The starting design is an antibody Fv that sits against its target, a 2OG-Fe(II) oxygenase superfamily protein from Rhodobacterales, mainly through its second and third heavy-chain CDR loops. Every structure and binding effect described here is predicted by computation, not measured.

Target: MGKPALHAMDDPLARVNVMEYRRGEALNWHFDRSEFTTTILLQAPEAGGLFEYRRDLRSPEDPNHEGVARLLRGEDPELRRIRLEPGALNIFRGRDTAHRVTPVEGDRPRLVAVFSYFDRPGVRMTPDEQRGFYGRAA

Starting design: VH: EVQLVESGGGLVQPGGSLRLSCAASGYGYNILQINWVRQAPGKGLEWVGWIDANLDFITYAADFKRRFTFSLDTSKSTAYLQMNSLRAEDTAVYYCAKVEQNMTTNSYSMDVWGQGTLVTVSS VL: DIQLTQSPSSLSASVGDRVTITCSASQDIKKHLNWYQQKPGKAPKVLIYFADKLQSGVPSRFSGSGSGTDFTLTISSLQPEDFATYYCQQSYDFPWTFGQGTKVEIK

The two are predicted to dock like this:
């Protein structure tokens, strides 16, 4: 399964990344490093590219490895799936919400702007943190 | 294409320590989800554990959780297995393997393996 | 932990034979079972995932079946390169576990 491309924007207070998903590309189950994440879908694919998520799967006090195992095998009863429309604003607690994007189908890429906000000014990911999360640094 | 190469194996005395490396090669690939599996000479495969940088998730088979530690250096596309308090029964070839997910079935397998590195713990 | 028991532990077969290997799980694992092939001195190679799905690049003479607790790997016409040890492995629950292996030898 191919990995999406990351295109960073230069804004130190509100980190903005444009992610492009081409045919067959997806994003596996993950948690974000930022507490809150906002997305705006810029372009919908022809099919696939669905946002799947499970709210509050973990917390700072409880990593919930048993819950993660259930999610991984598709047995979490609170999993939700959304087909976002262009212009849709989606706000969620990315650090505690497990989420993924299903494979894009067809030739039209999925484009999404991702805004990552931290709970205090001046926080940003280092290049090493970006590579660990996105697969490359911005 | 993704390739994994283990290194760091060798001869060590009981009670010693050794750090194994698992380097991803294949231009642009970063290691995010790795299993460690070992095989004692003439024996079967034994799962050691899983490290997943995306899920902040590390789990070990019970026999290893006190003596073995996984880590990941994503800037070098390298996973590490730190082994401490080694015993003769830890003598094995150690493999790292990439986790592959099929999202249609919500299933997981180990689709790319390294060649393995031999650890010998002589008493 | 989920135990996987393979049968037989070893077998002798000729090129062209149909070979069947079974794997029994100590509890219901649905279809979360994989099959691996390992040749001497080499790393394992995944053949089948999710009980019955053929890994890309694996010859169609390999097939898997089963669900729940009982699983089968079948080689419809054994080839010289198929003499190896075969392992089942469950990915249903942690810790992941392997069967003890089945060695397929030349008769």
């Amino acid at each position: 399964m191919g990995k999406p491309a990351l295109h960073a924007m230069d804004d130190p207070l509100a980190r903005v990344n444009v992610m492009e998903y081409r045919r067959g590309e997806a994003l596996n189950w993950h948690f974000d490093r930022s507490e809150f994440t906002t997305t705006i879908l810029l372009q919908a694919p022809e099919a696939g590219g669905l946002f799947e998520y499970r709210r509050d799967l973990r917390s700072p006090e409880d990593p919930n490895h048993e819950g993660v195992a259930r999610l991984l095998r598709g047995e979490d009863p609170e999993l939700r799936r959304i087909r976002l429309e262009p212009g849709a604003l989606n706000i969620f607690r990315g650090r505690d919400t497990a989420h993924r994007v299903t494979p894009v189908e067809g030739d039209r890429p999925r484009l999404v702007a991702v805004f990552s906000y931290f709970d205090r000014p001046g926080v940003r990911m280092t290049p090493d943190e970006q590579r660990g999360f996105y697969g490359r640094a911005a | 294409e993704v390739q994994l190469v283990e290194s760091g194996g060798g001869l060590v005395q009981p009670g010693g320590s050794l750090r194994l490396s698992c380097a991803a090669s294949g231009y642009g690939y970063n290691i995010l989800q790795i299993n460690w599996v070992r095989q004692a000479p003439g024996k079967g495969l034994e799962w050691v554990g899983w490290i997943d940088a995306n899920l902040d998730f590390i789990t070990y088979a019970a026999d290893f959780k006190r003596r073995f530690t996984f880590s990941l250096d994503t800037s070098k596309s390298t996973a590490y297995l730190q082994m401490n308090s080694l015993r003769a029964e830890d003598t094995a070839v150690y493999y790292c393997a990439k986790v592959e997910q099929n999202m249609t079935t919500n299933s997981y397998s180990m689709d790319v393996w390294g060649q393995g590195t031999l650890v010998t713990v002589s008493s | 932990d989920i135990q996987l028991t393979q049968s037989p532990s070893s077998l002798s077969a000729s090129v062209g034979d149909r070979v069947t290997i079974t794997c029994s799980a100590s509890q219901d694992i649905k279809k979360h079972l994989n099959w691996y092939q390992q040749k001497p001195g080499k790393a394992p190679k995944v053949l089948i995932y999710f009980a019955d799905k053929l890994q890309s690049g694996v010859p169609s003479r390999f097939s898997g079946s089963g669900s729940g607790t009982d699983f089968t790997l079948t080689i419809s016409s054994l080839q010289p390169e198929d003499f190896a040890t075969y392992y089942c492995q469950q990915s249903y629950d942690f810790p992941w576990t392997f069967g003890q292996g089945t060695k397929v030898e030349i008769k």

Binder residues are marked HC (heavy chain) or LC (light chain), and unmarked residues belong to the target. Numbering is sequential along each chain.

In CDR-H2, HC Asn54 and HC Leu55 lie along the target's Trp29–Phe31 loop, and HC Asp56 forms a salt bridge with Arg58. HC Trp50, HC Phe57, HC Tyr108 and the light chain meet the His65–Arg73 helix, while HC Met103 in CDR-H3 reaches Ala26, Asn28 and Pro103. Each mutant is compared with the parent sequence, meaning the best design so far.

The first mutant combines HC N30Y and HC N54H. HC Asn30 touches Gly135, while HC Asn54 rests on His30 and pairs backbones with Phe31. It ranks about the same and is not kept. The tyrosine finds no steady partner, and the histidine preserves the asparagine's contacts, as suits a hydrogen bond made by the backbone.

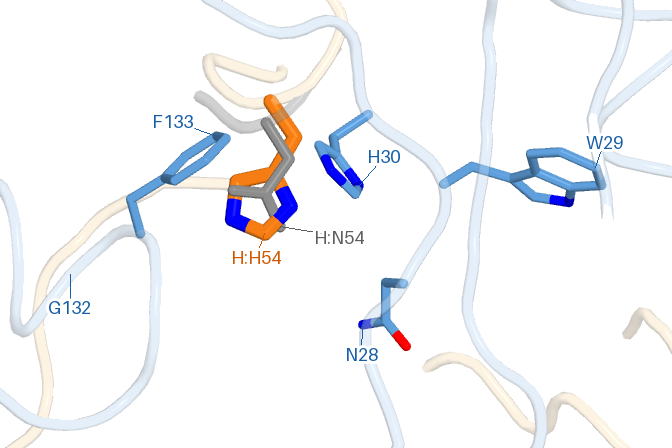
HC N54H near Asn28, Trp29 and His30, with the old side chain gray, the new one orange and target residues blue. Each close-up shows one of several predicted models, with close polar atoms joined by dashes; the text counts only contacts that most of the models share.

HC Y108R and LC H32R replace a tyrosine that touches Leu72 and hydrogen-bonds to its backbone, and a histidine lying against Arg73. The mutant ranks worse. No reliable pose emerges, so repulsion between the new arginines and Arg73 is only a guess.

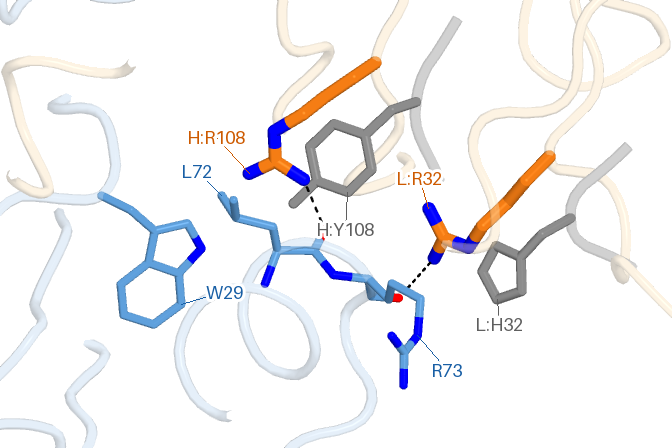
HC Y108R and LC H32R with Trp29, Leu72 and Arg73.

Next come HC I58S and HC N106L. The isoleucine grazes His65; the asparagine contacts Arg73 and hydrogen-bonds to Arg100. The ranking is essentially unchanged, and the parent sequence stays. The leucine keeps only Arg73, but new hydrogen bonds, including one from the serine's backbone to His65, may compensate.

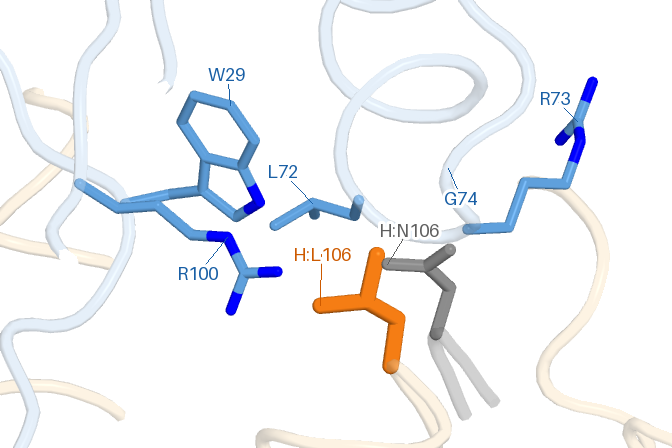
HC N106L with Leu72, Arg73, Gly74 and Arg100.

HC N106G removes that same asparagine side chain, while LC D93Y replaces an aspartate on the fringe of Ala69 and Arg73. This pair ranks far lower. Without a trustworthy pose, neither a looser CDR-H3 nor the tyrosine's bulk can be singled out.

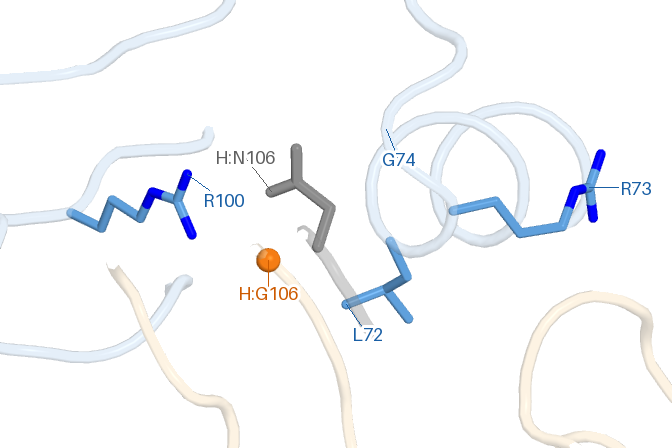
HC N106G with Leu72, Arg73, Gly74 and Arg100.

HC Y29F and HC T105I alter residues with no steady hold on the target. The modelled interaction gets stronger, and both enter the parent sequence. Neither new side chain makes steady contact, but HC Thr59 now meets His65, and hydrogen bonds join HC Gln101 to Asn28 and HC Asn106 to the Arg73 backbone. The benefit may be indirect, through loop positioning.

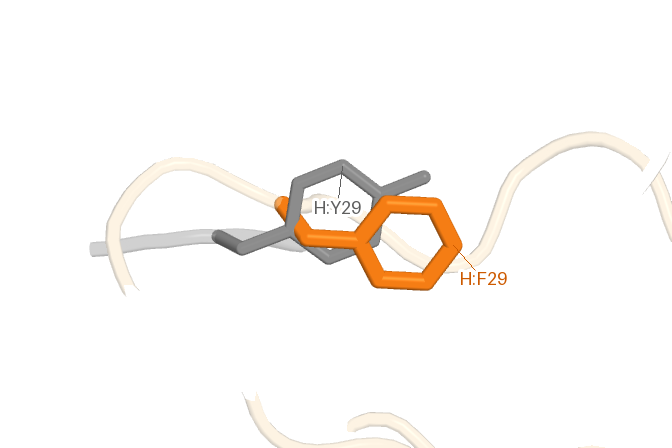
HC Y29F, with no target residue close enough to draw.

HC L55M comes with LC D93R. The leucine lies along Trp29, His30 and Phe31, its backbone bonded to Arg58, and the aspartate skims the helix. The mutant ranks lower. Methionine keeps the loop contacts but loses the Arg58 bond, and other contacts with Arg73 and Glu75 disappear, possibly because the new arginine brings like charge near Arg73.

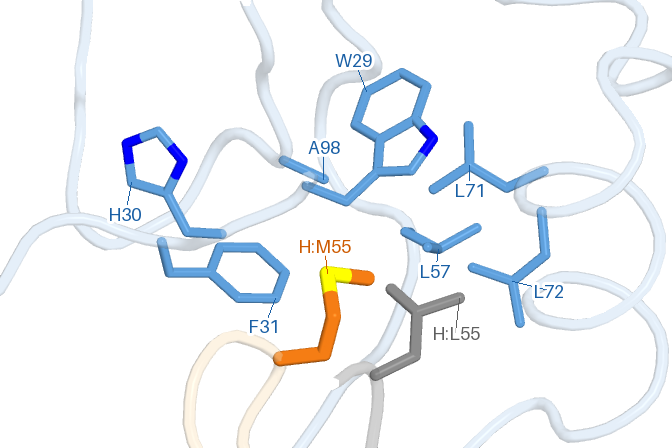
HC L55M with Trp29, His30, Phe31 and Leu72.

HC D52Y and HC A53G change CDR-H2 neighbours that have no lasting target contact. The result ranks better, and both are carried forward. HC Tyr52 touches Trp29 and Leu72 and hydrogen-bonds to the Trp29 backbone, while HC Leu55 gains Val68 and Leu72. The ring plausibly fills a hydrophobic gap between loop and helix, though the glycine, which makes no steady contact, may also contribute.

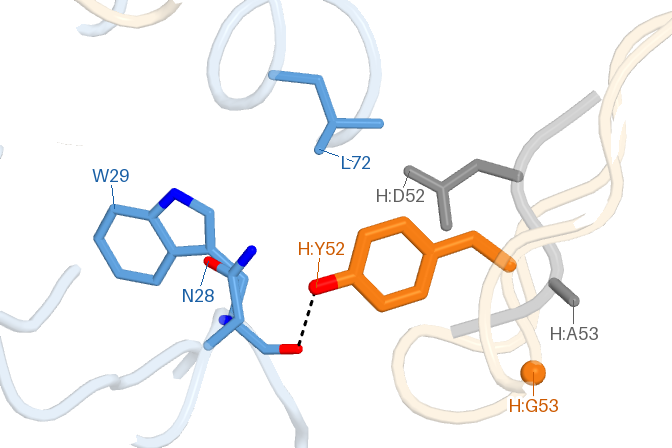
HC D52Y and HC A53G with Asn28, Trp29 and Leu72.

HC L55W and HC Y108R replace the leucine now spanning loop and helix and the tyrosine on Leu72. The modelled interaction gets weaker. The arginine retains the Leu72 contacts, but the pose shifts, the tryptophan lands on Arg33, and the backbone pairing with Phe31 breaks. Tryptophan is probably too large for the leucine's place.

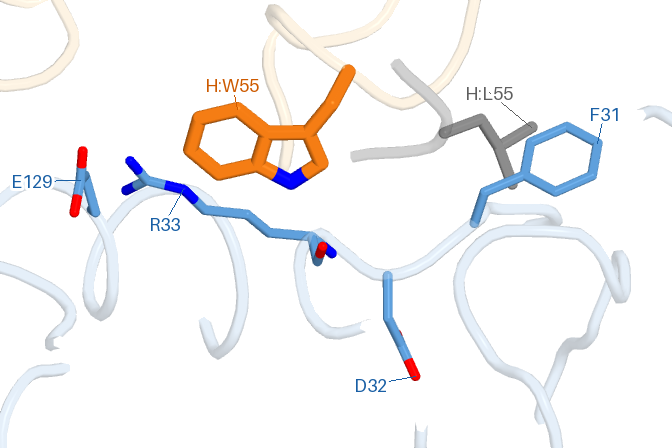
HC L55W with Phe31, Asp32 and Arg33, the old binder overlaid on the new pose.

In the mutant with HC F57L and LC F94L, the original heavy-chain ring covers Val68, Ala69 and Leu72, and the light-chain ring touches Ala69. It ranks far worse. HC Leu57 moves to Arg58, LC Leu94 moves to His65 and Val68, and HC Tyr52 no longer rests on Trp29. The smaller side chains seem to seat the helix less well.

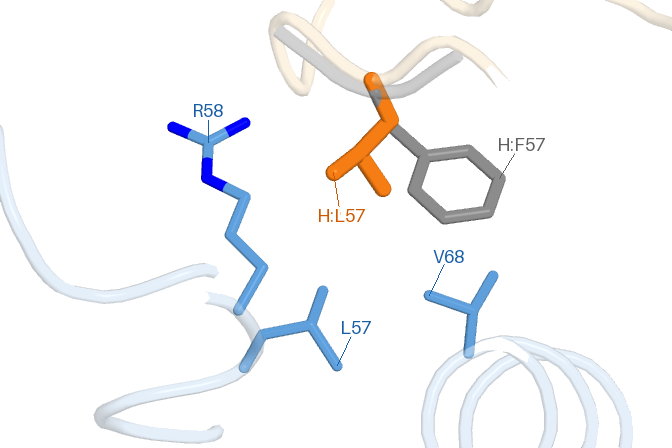
HC F57L with the target's Leu57, Arg58 and Val68, the old binder overlaid on the new pose.

HC L55F and LC F94P again change the bridging leucine and the ring on Ala69. This mutant ranks much lower. HC Phe55 holds only His30 and Phe31, the proline hardly reaches Ala69, and the Phe31 backbone pairing is lost. Both an ill-fitting ring and thinner helix coverage could be responsible.

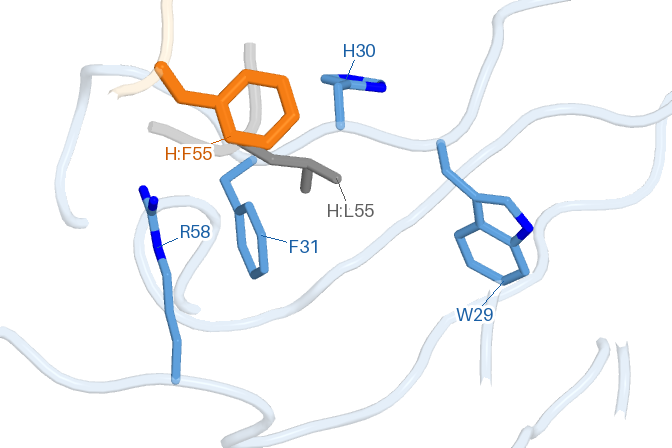
HC L55F with Trp29, His30, Phe31 and Arg58, the old binder overlaid on the new pose.

HC M103A shortens a side chain touching Met1, Ala26, Asn28 and Arg100, and LC F94M replaces the ring on Ala69. Together they weaken the modelled interaction. LC Met94 still meets Ala69, whereas the alanine reaches just Arg100 and Thr102. Lost coverage of Ala26 and Asn28 is a plausible cause, though not an isolated one.

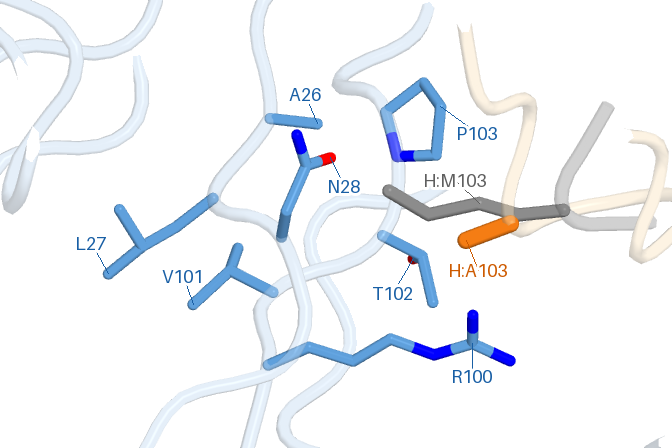
HC M103A with Ala26, Asn28, Arg100 and Thr102.

HC F57L is then made alone, at the ring covering Val68, Ala69 and Leu72. It ranks worse. The leucine keeps only Val68, and HC Tyr52 and HC Leu55 both lose Leu72, suggesting that the phenylalanine supports the whole hydrophobic cluster.

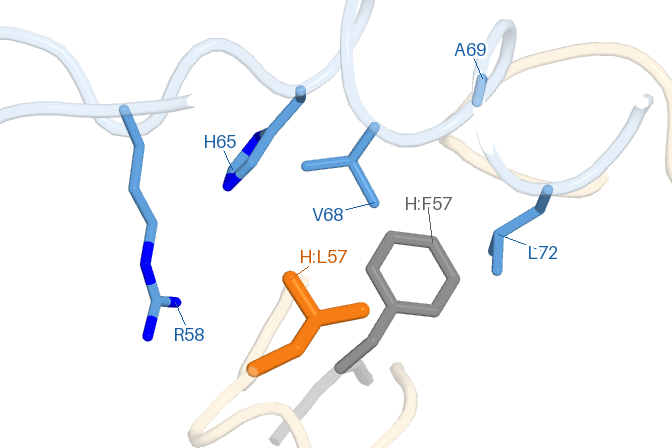
HC F57L with His65, Val68, Ala69 and Leu72.

HC Q101T and LC D93E change a glutamine hydrogen-bonded to Asn28 and an aspartate that by now forms a salt bridge with Arg73. The mutant ranks below the parent sequence. Threonine only brushes Asn28, and glutamate has no steady contact despite keeping the charge. Side-chain length appears to matter for these polar contacts.

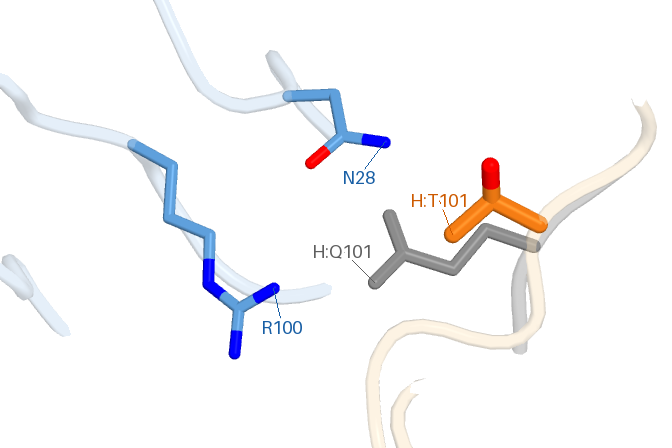
HC Q101T with Asn28 and Arg100.

HC Y108N is a single substitution of the tyrosine that leans on Leu72 and bonds to its backbone. The modelled interaction gets weaker. Asparagine preserves the hydrogen bond but not the packing, and HC Asn106 loses its bonds to the helix backbone, so the ring itself probably matters.

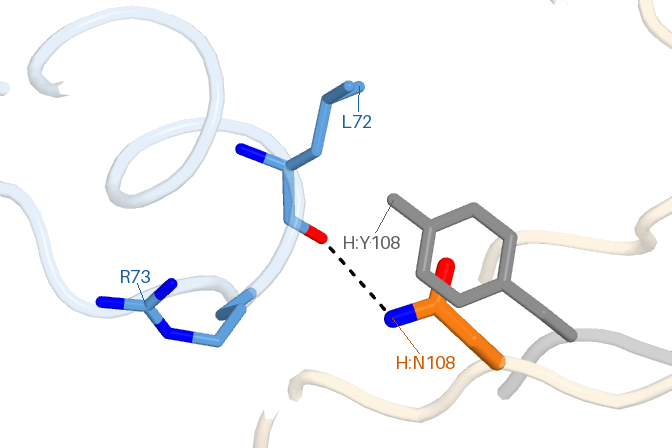
HC Y108N with Leu72 and Arg73.

HC W50I and HC L55Y replace a tryptophan on Leu72 and the leucine between loop and helix. The pair ranks lower. In a shifted pose, the isoleucine has no steady contact, the tyrosine sits on Arg33, and the Phe31 pairing breaks. This resembles the HC L55W mutant and again suggests too little room for a ring.

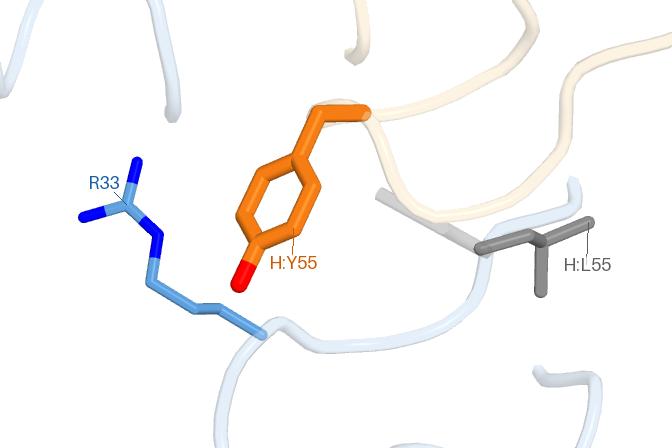
HC L55Y with Arg33, the old binder overlaid on the new pose.

HC N54G removes the side chain resting on His30, at the residue that pairs backbones with Phe31. It ranks higher and becomes the parent sequence. The pairing survives, while HC Phe57 and the HC Ile58 backbone gain contact with His65. Glycine may let the turn settle in a way that asparagine and histidine do not.

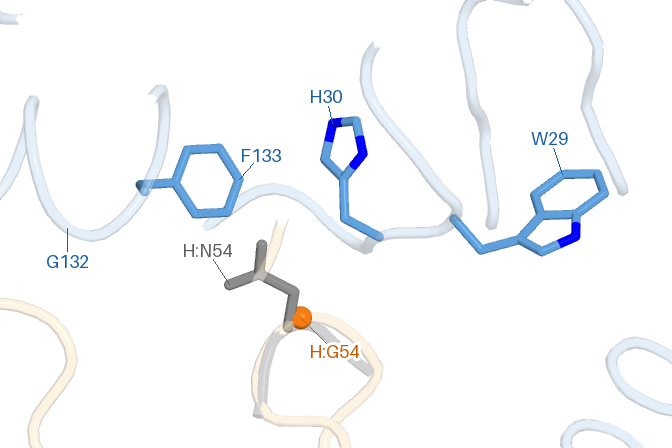
HC N54G with Trp29, His30, Gly132 and Phe133.

HC Q33D changes a glutamine at the edge of Asn28, and HC G54N reverts the glycine paired with Phe31. The mutant ranks worse. The aspartate has no steady partner, and the asparagine regains His30. The result fits a preference for glycine at HC 54, although the added charge may also cost something.

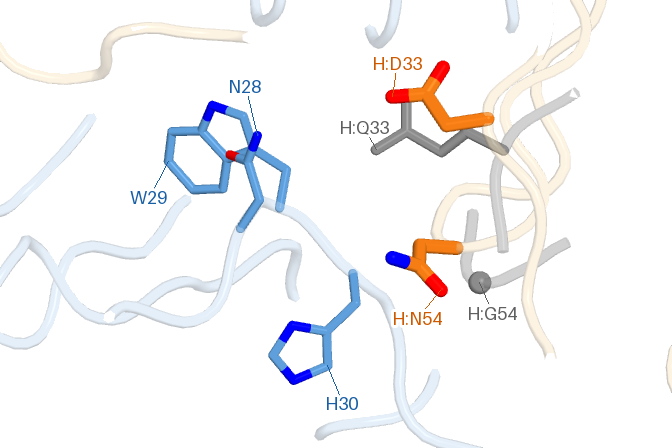
HC G54N and HC Q33D with Asn28, Trp29 and His30.

The best design overall carries HC Y29F, D52Y, A53G, N54G and T105I. It ranks far better than the start and has a confidently predicted interface, in which HC Phe29 now reaches Met19 and Tyr134.

Final design: VH: EVQLVESGGGLVQPGGSLRLSCAASGYGFNILQINWVRQAPGKGLEWVGWIYGGLDFITYAADFKRRFTFSLDTSKSTAYLQMNSLRAEDTAVYYCAKVEQNMTINSYSMDVWGQGTLVTVSS VL: DIQLTQSPSSLSASVGDRVTITCSASQDIKKHLNWYQQKPGKAPKVLIYFADKLQSGVPSRFSGSGSGTDFTLTISSLQPEDFATYYCQQSYDFPWTFGQGTKVEIK

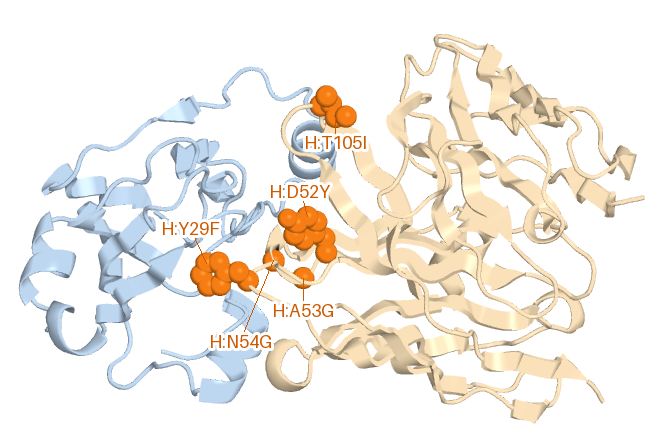
The final complex, with the target pale blue, the binder pale orange and side chains that differ from the start as orange spheres.

Against this target, the predictions favor a hydrophobic cluster joining the Trp29–Phe31 loop to the helix face of Val68, Ala69 and Leu72. That means leucine at HC 55, aromatic rings at HC 57 and HC 108, and probably HC Trp50 and HC Tyr52, the latter tested only with HC Gly53. Glycine is preferred at HC 54, where the backbone makes the bond to Phe31. Around this core, the best design has a long nonpolar side chain at HC 103, hydrogen bonds from HC Gln101 and HC Asn106, and aspartates at HC 56 and LC 93 facing Arg58 and Arg73.

The predictions disfavor shrinking the rings at HC 57 and HC 108. On the less certain evidence of paired substitutions, they also argue against aromatic bulk at HC 55, replacing LC Asp93 or LC Phe94, and adding positive charge near Arg73.